User: A lone tryptophan sits near the end of this stretch of the VAC14 homolog, at a largely helical binding site. How does a nanobody fit there?

Target: MSDKDYSPLSSACVRALSDKLYDKRKAAALEIEKMVKDFAAVNNQEQISRLIRVLEEFAMSHNPHTRKGGLIGLAAVAIGLGTRVWHSLFC

Starting nanobody: QVQLQESGGGLVQAGGSLRLSCVASGRDISRYYTVWFRQAPGKERKFVAAIYGDDTVYAESVKGRFTISRDNAKNTVHLQMNSLKPEDTAVYYCHSKEFGSSEHYWGKGTQVTVSS

Computed backbone of the complex, before any changes:
């Protein structure tokens, strides 16, 4: 975990995303939402795509806390992107 | 065309229940996640609940009142909404994306109105 590069997520954000405490998971999700909005604002599609791939990897983890973190993170990405930006990224 | 169809919205009195459905035509839901969002007039779209496999996650404001579930045989994701409050009034959208794929879908939304 600590040796693997999950950029653009910081290691602190990764740990918080999988935390048992709701307040920490919520804070990580809000950070992801902001990050996605910032990437979308400058059309950084590469970083948005990498972020989604990392979170999908989390959602398929053998660790149940990591799986829930992946799902919360993917929801935060969807909020940050909205419908129109999703079409842009995948068209 | 978007392949997701929401249904089950309507007008209900506070304290009541509704069950929303999101049907994915011709797709195997085992490979995608589904999220319910809601959007009240003049406000940003907010997360409600998500499901992938047996894993579920809820917004704190709905935990204990709403239950997300899936029926693989019918390729359907449900949102059971109990103990509804006026602040639950919104258009509810489902969103699905297949893991490892560029394919994602949004429904057109279903209106939920909770009166006092």
């Amino acid at each position: 975990m600590s040796d693997k590069d999950y950029s653009p997520l910081s290691s602190a954000c990764v740990r918080a995303l999988s935390d048992k405490l709701y307040d920490k998971r919520k804070a990580a999700a809000l950070e992801i939402e902001k990050m996605v909005k910032d990437f979308a604002a400058v059309n950084n599609q590469e970083q948005i795509s990498r972020l989604i791939r990392v979170l999908e990897e989390f959602a398929m983890s053998h660790n149940p806390h990591t799986r829930k973190g992946g799902l919360i993170g993917l929801a935060a990405v969807a909020i940050g992107l909205g419908t129109r930006v999703w079409h842009s990224l995948f068209c | 065309q978007v392949q997701l169809q929401e249904s089950g919205g309507g007008l209900v009195q506070a304290g009541g229940s509704l069950r929303l459905s999101c049907v994915a035509s011709g797709r195997d839901i085992s490979r995608y996640y589904t999220v319910w969002f809601r959007q009240a007039p003049g406000k940003e779209r907010k997360f409600v609940a998500a499901i992938y496999g047996d894993d579920t996650v809820y917004a704190e404001s709905v935990k204990g009142r709403f239950t997300i579930s899936r029926d693989n045989a019918k390729n359907t994701v449900h949102l059971q909404m109990n103990s509804l409050k006026p602040e639950d009034t919104a258009v509810y959208y489902c969103h699905s994306k297949e893991f490892g794929s560029s394919e994602h879908y949004w429904g057109k939304g279903t209106q939920v109105t909770v009166s006092s």

Advisor: Its framework and CDR3 lean on that tryptophan, the target's W86, while CDR1 and CDR2 reach the target's hydrophobic L71 and L74 and charged R67. Numbering runs sequentially along each chain rather than by an antibody scheme, and edits always refer to the binder. All structures and binding outcomes here are computed estimates, with nothing measured.

User: What do Y33F, K97L and S102L do to the starting design?

Advisor: Predicted binding is much weaker, and no reliable pose emerges. Binder Y33 in CDR1 originally rests on target L74. In CDR3, K97 forms a salt bridge with target E56 and lies against target F90, which binder S102 only grazes. Leucine cannot supply that charge, a plausible cost.

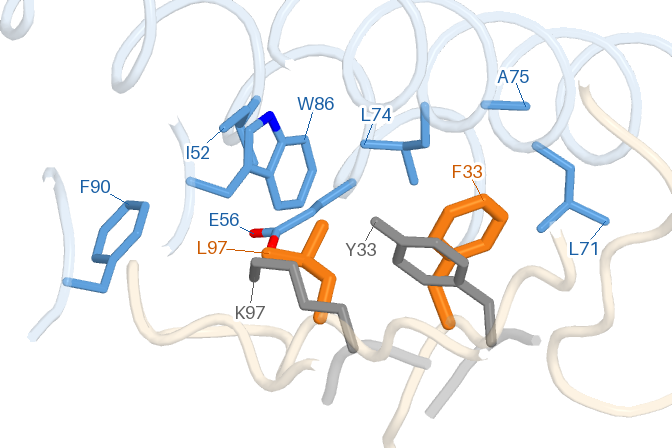
Y33F and K97L near target E56, L74 and F90, with old side chains gray, new ones orange and target residues blue. Only one of the repeated predictions is pictured each time, with dashes for its possible hydrogen bonds; the discussion ignores those that don't recur across predictions.

User: What about Y33V, K97N and F99W?

Advisor: Predicted affinity is far lower, again without a dependable pose. Valine shortens the reach toward target L74, and asparagine is uncharged. Tryptophan also enlarges the ring where CDR3's F99 fits against target E56, A59 and M60.

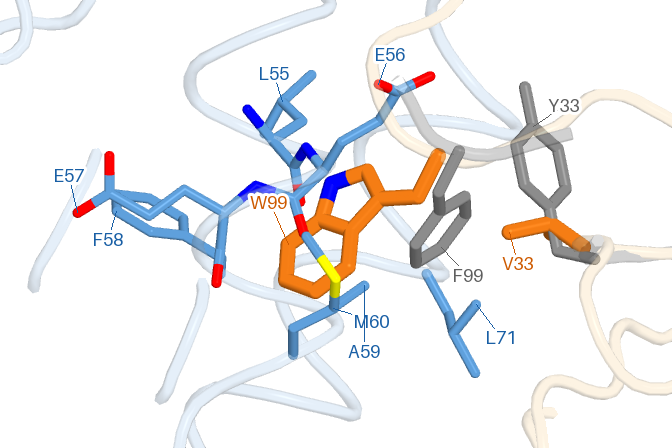
F99W and Y33V, laid onto the earlier pose, near target E56, M60 and L71.

User: And D55Q, K97Y and F99H?

Advisor: These give much weaker predicted binding and no trustworthy pose. D55 in CDR2 normally pairs with target R67, so both that salt bridge and the one to target E56 lose their binder charge. Histidine is also more polar than the ring it replaces.

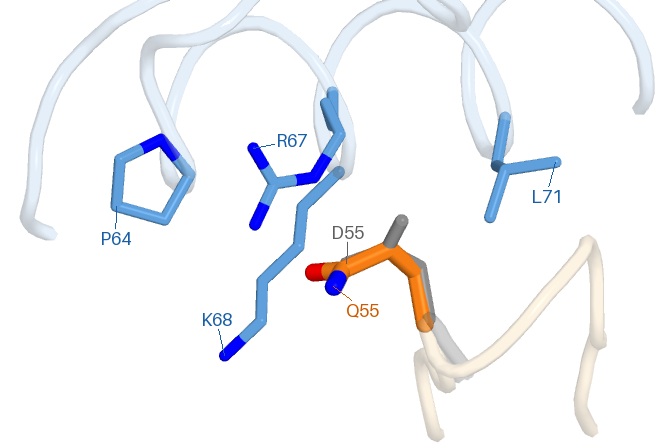
D55Q beside target R67, K68 and L71.

User: How do Y52L and K97M fare?

Advisor: Predicted affinity drops sharply, and the pose is uncertain. Leucine removes the CDR2 ring that touches target L71. Methionine approximates lysine's shape without its charge, which suggests shape alone may not satisfy target E56.

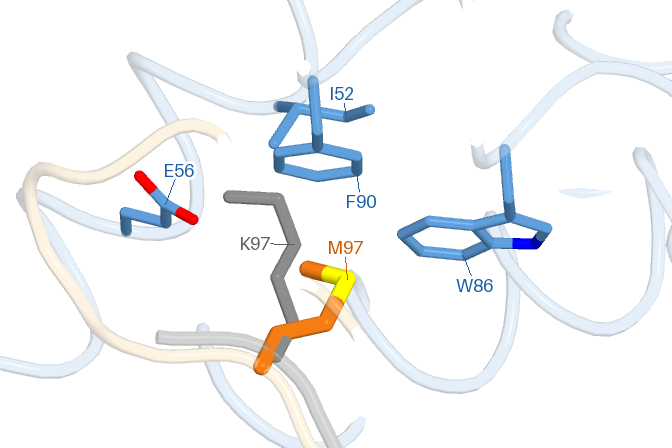
K97M near target E56, W86 and F90.

User: Next, Y33V, Y52T and Y58F?

Advisor: Predicted binding is far weaker, with no convincing placement. The binder tyrosines against target L74 and L71 both shrink, probably leaving those leucines poorly covered. Binder Y58, in CDR2, only brushes target Y22 to begin with.

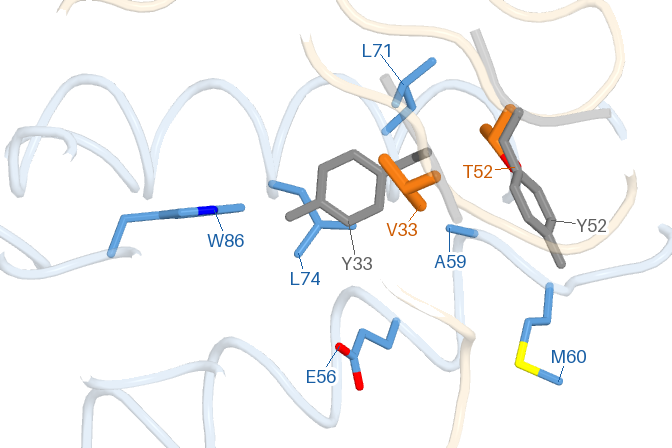
Y33V and Y52T near target M60, L71 and L74.

User: What happens with V57Y and K97V?

Advisor: Much lower predicted affinity, without a settled pose, leaves the start as the running best. CDR2's V57 nestles among target K68, L71 and I72, where tyrosine may be too large. Valine at binder position 97 also forfeits the salt bridge.

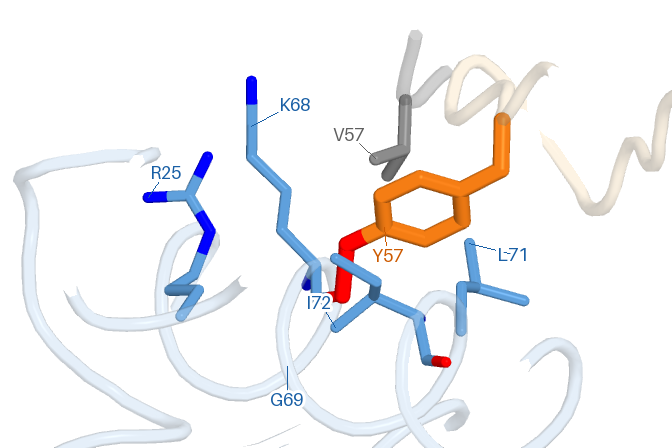
V57Y among target K68, L71 and I72.

User: And V57T, E98P and S102N?

Advisor: Predicted binding is stronger, making this the running best. Binder T57, valine-sized but more polar, keeps only target L71. N102 now rests on target F90, and binder Y52 reaches target M60. P98, like the glutamate before it, hardly meets target E56, but may stiffen CDR3. No single edit can take the credit.

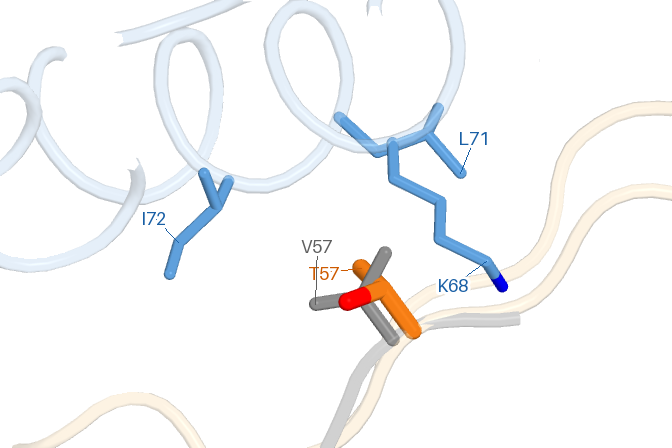
V57T beside target K68, L71 and I72.

User: From there, F99K and H104V?

Advisor: Predicted affinity is lower. Binder F99 spans target E56, A59, M60 and L74, whereas lysine keeps only M60. In CDR3, V104 holds target W86 but loses the histidine's contact with target F90. Flat rings probably cover these surfaces better.

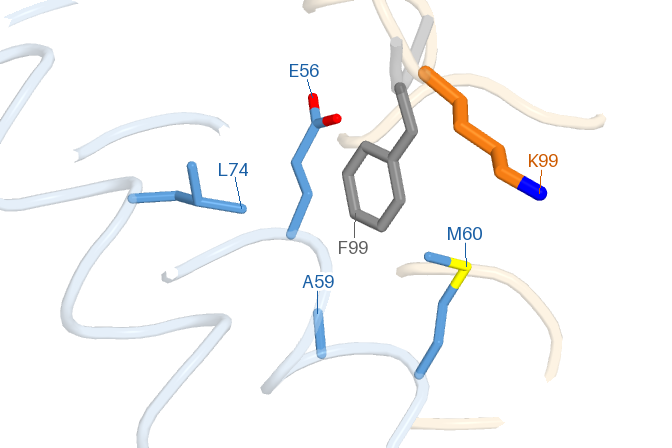
F99K near target E56, A59, M60 and L74.

User: What about D55A with T57V?

Advisor: The pair weakens predicted binding. Alanine trades the salt bridge to target R67 for contact with target L71, while valine regains target I72. The added hydrophobic contact apparently does not compensate.

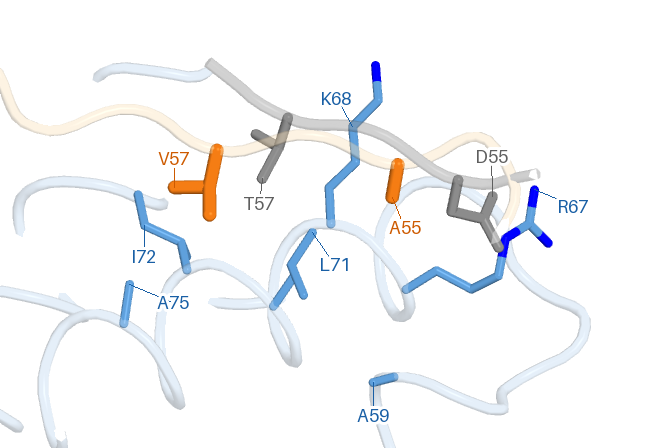
T57V and D55A near target R67, L71 and I72.

User: And D55A, F99W and N102L?

Advisor: Predicted affinity falls. Binder A55 touches target R67 without a charge pair, and W99 loses target L74. Binder L102 leaves target F90 for S49, I52, S88 and L89, and binder H104 loses F90 too, so CDR3 may sit less well despite its new neighbors.

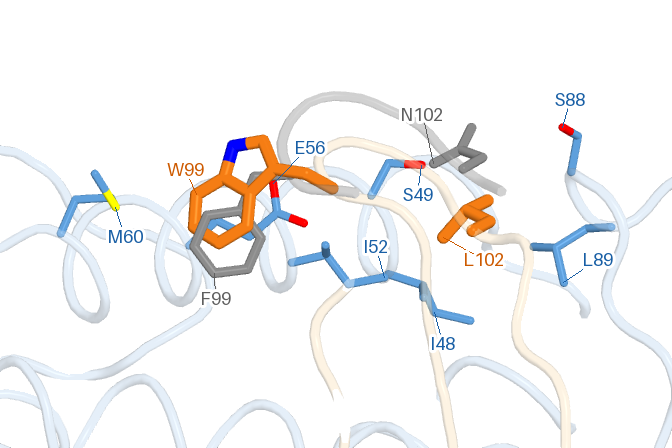
F99W and N102L near target I52, E56, M60 and L89.

User: How about A50L, K97L and F99V?

Advisor: Predicted binding is much weaker, and no pose is credible. CDR2's A50, which just skims target L71, grows bulkier, while CDR3 gives up both its charge opposite target E56 and its ring against target M60.

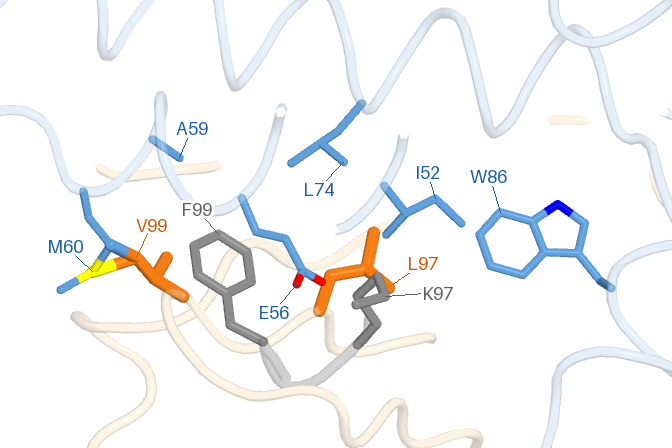
F99V and K97L near target E56, M60 and L74.

User: What do Y33W, D55Q and H95I give?

Advisor: A large fall in predicted affinity. In the running best, Y33 hydrogen-bonds to the backbone of target L71 and A75. Tryptophan touches target L74 and W86 but loses those bonds, which may matter. Binder Q55 stays against target R67 without a salt bridge, and CDR3's position 95 makes only glancing contact either way.

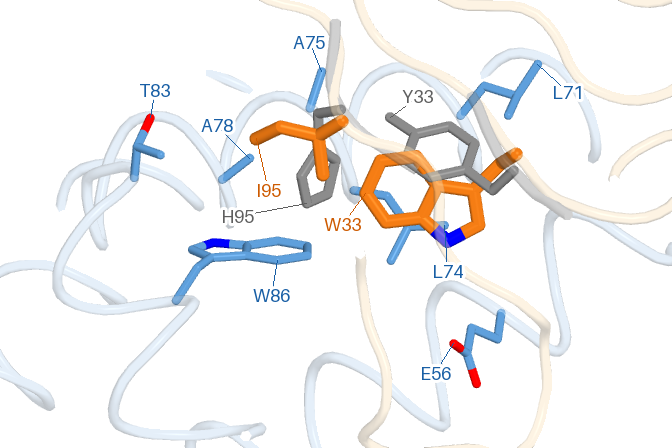
Y33W and H95I near target L71, L74, A75 and W86.

User: And Y52R with T57I?

Advisor: Predicted binding weakens. Arginine exchanges the tyrosine's contact with target M60 for a hydrogen bond to the backbone of target A59. Isoleucine adds target I72, while framework W106 loses target T83. The ring against methionine may be worth more than these gains.

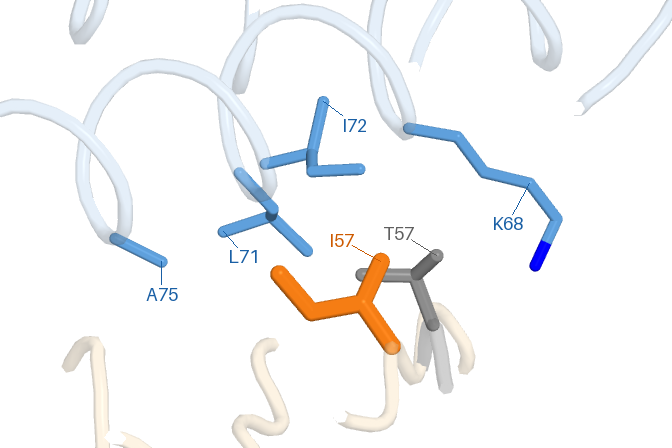
T57I beside target L71, I72 and A75.

User: What about Y32L and D55A?

Advisor: Predicted affinity rises, and both edits join the running best. Binder A55 lies against target R67, K68 and L71, while its neighbor D54 takes over the salt bridge to R67, perhaps making D55 dispensable. Position 32 in CDR1 has no lasting target contact before or after, so contacts do not explain its role.

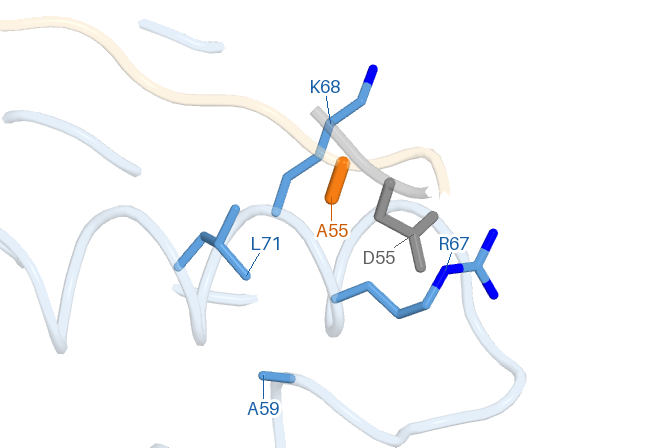
D55A near target R67, K68 and L71.

User: Then T56P, T57I and F99W?

Advisor: Predicted binding is far weaker, and the nanobody adopts another pose. Binder position 57 moves from target L71 and I72 to A78, G82 and T83, while W99 swaps target L74 for L71. Proline loses the threonine's faint touch on target L71 and may distort CDR2.

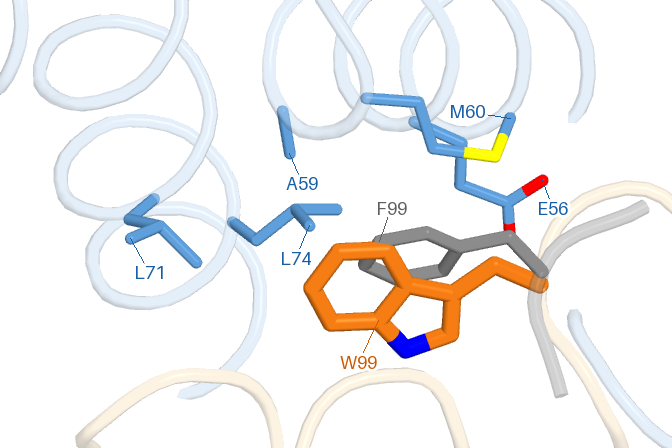
F99W near target E56, M60, L71 and L74.

User: How do R31I, A55E and K97R fare?

Advisor: They raise predicted affinity and become part of the running best. Binder E55 forms salt bridges with target R67 and K68, replacing binder D54's link; its length plausibly helps. R97 keeps target E56 and F90, despite approaching the like-charged target R53, and binder W106 gains target W86. CDR1's position 31 makes no persistent contact either way, and the edits' separate contributions are unknown.

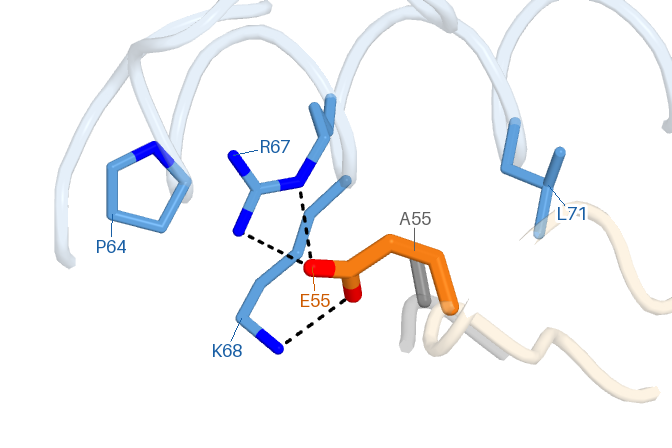
A55E beside target R67 and K68.

User: And Y52S with H95W?

Advisor: Predicted affinity is much lower, and the pose slides. Serine touches target L71 instead of covering A59 and M60. Tryptophan presses on target L74 and A78 where histidine has no stable contact, possibly wedging the binder aside. Framework E60 also loses its hydrogen bond to target Y22.

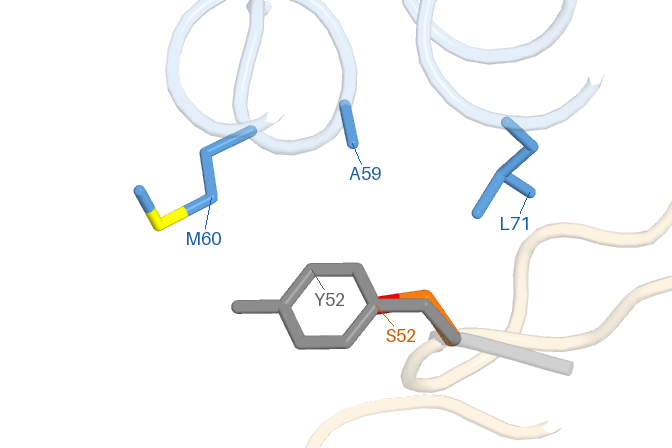
Y52S near target A59, M60 and L71.

User: What about E55A, R97K and S101R?

Advisor: Predicted binding weakens greatly. Alanine gives up the salt bridges to target R67 and K68, though lysine keeps the one to target E56. In CDR3, S101 grazes target R53, whereas arginine finds no steady partner and may be repelled. Binder W106 also loses target W86.

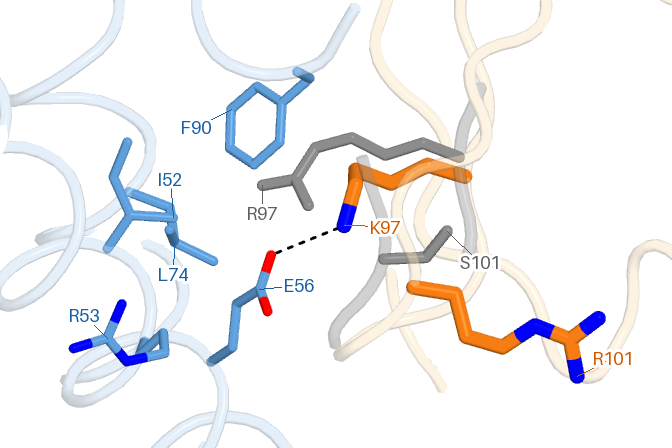
R97K and S101R near target R53, E56 and F90.

User: And H95W with S101R?

Advisor: Predicted affinity is far lower, with a displaced pose. Binder W95 meets target A78, and R101 again goes unpartnered. Binder Y52 loses target A59 and M60, and binder T57 loses target I72. Both steps containing H95W move the pose, which suggests crowding.

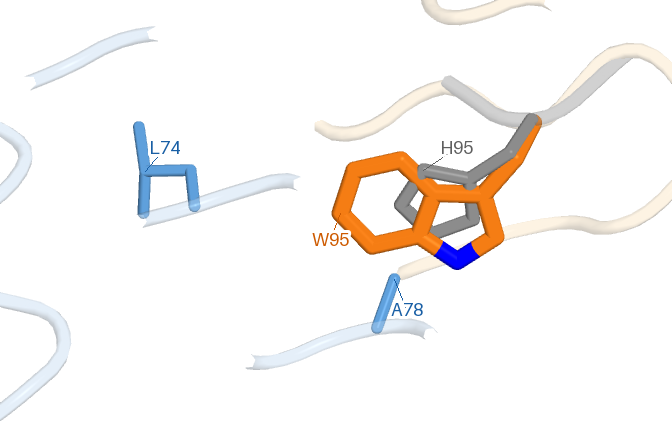
H95W near target L74 and A78, with the old binder laid onto the new pose.

User: Which design is best overall?

Advisor: The one carrying R31I, Y32L, D55E, V57T, E98P, K97R and S102N. Its predicted binding is much stronger than the start's, and its modelled interface is confident.

Final nanobody: QVQLQESGGGLVQAGGSLRLSCVASGRDISILYTVWFRQAPGKERKFVAAIYGDETTYAESVKGRFTISRDNAKNTVHLQMNSLKPEDTAVYYCHSRPFGSNEHYWGKGTQVTVSS

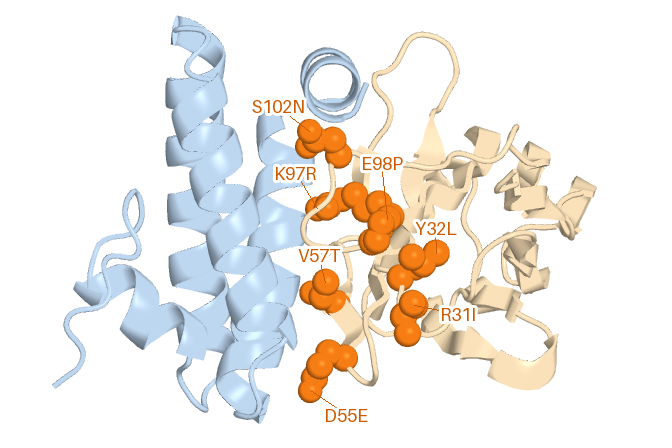
The whole final complex, target pale blue and binder pale orange, with side chains that differ from the start as orange spheres.

User: So what does this target want from a binder?

Advisor: The predictions favor aromatic cover flanked by matched charges. Binder Y33 covers target L74, while Y52 and F99 cover target A59 and M60. Framework F37 and F47 meet target A75, A78 and I79, and binder W106 and H104 rest on target W86 and F90.

For charge, they favor arginine or lysine at binder position 97, opposite target E56, and an acid in CDR2 facing target R67, with glutamate at 55 also reaching target K68. Small, polar residues suit binder positions 57 and 102: threonine against target L71 and I72, and asparagine, which finally hydrogen-bonds to target R53.

They disfavor an uncharged residue at binder position 97, replacing the rings at 33, 52 or 99, added bulk at 57 or 95, and arginine at 101. Every step combines edits, so these preferences are inferred from patterns across variants.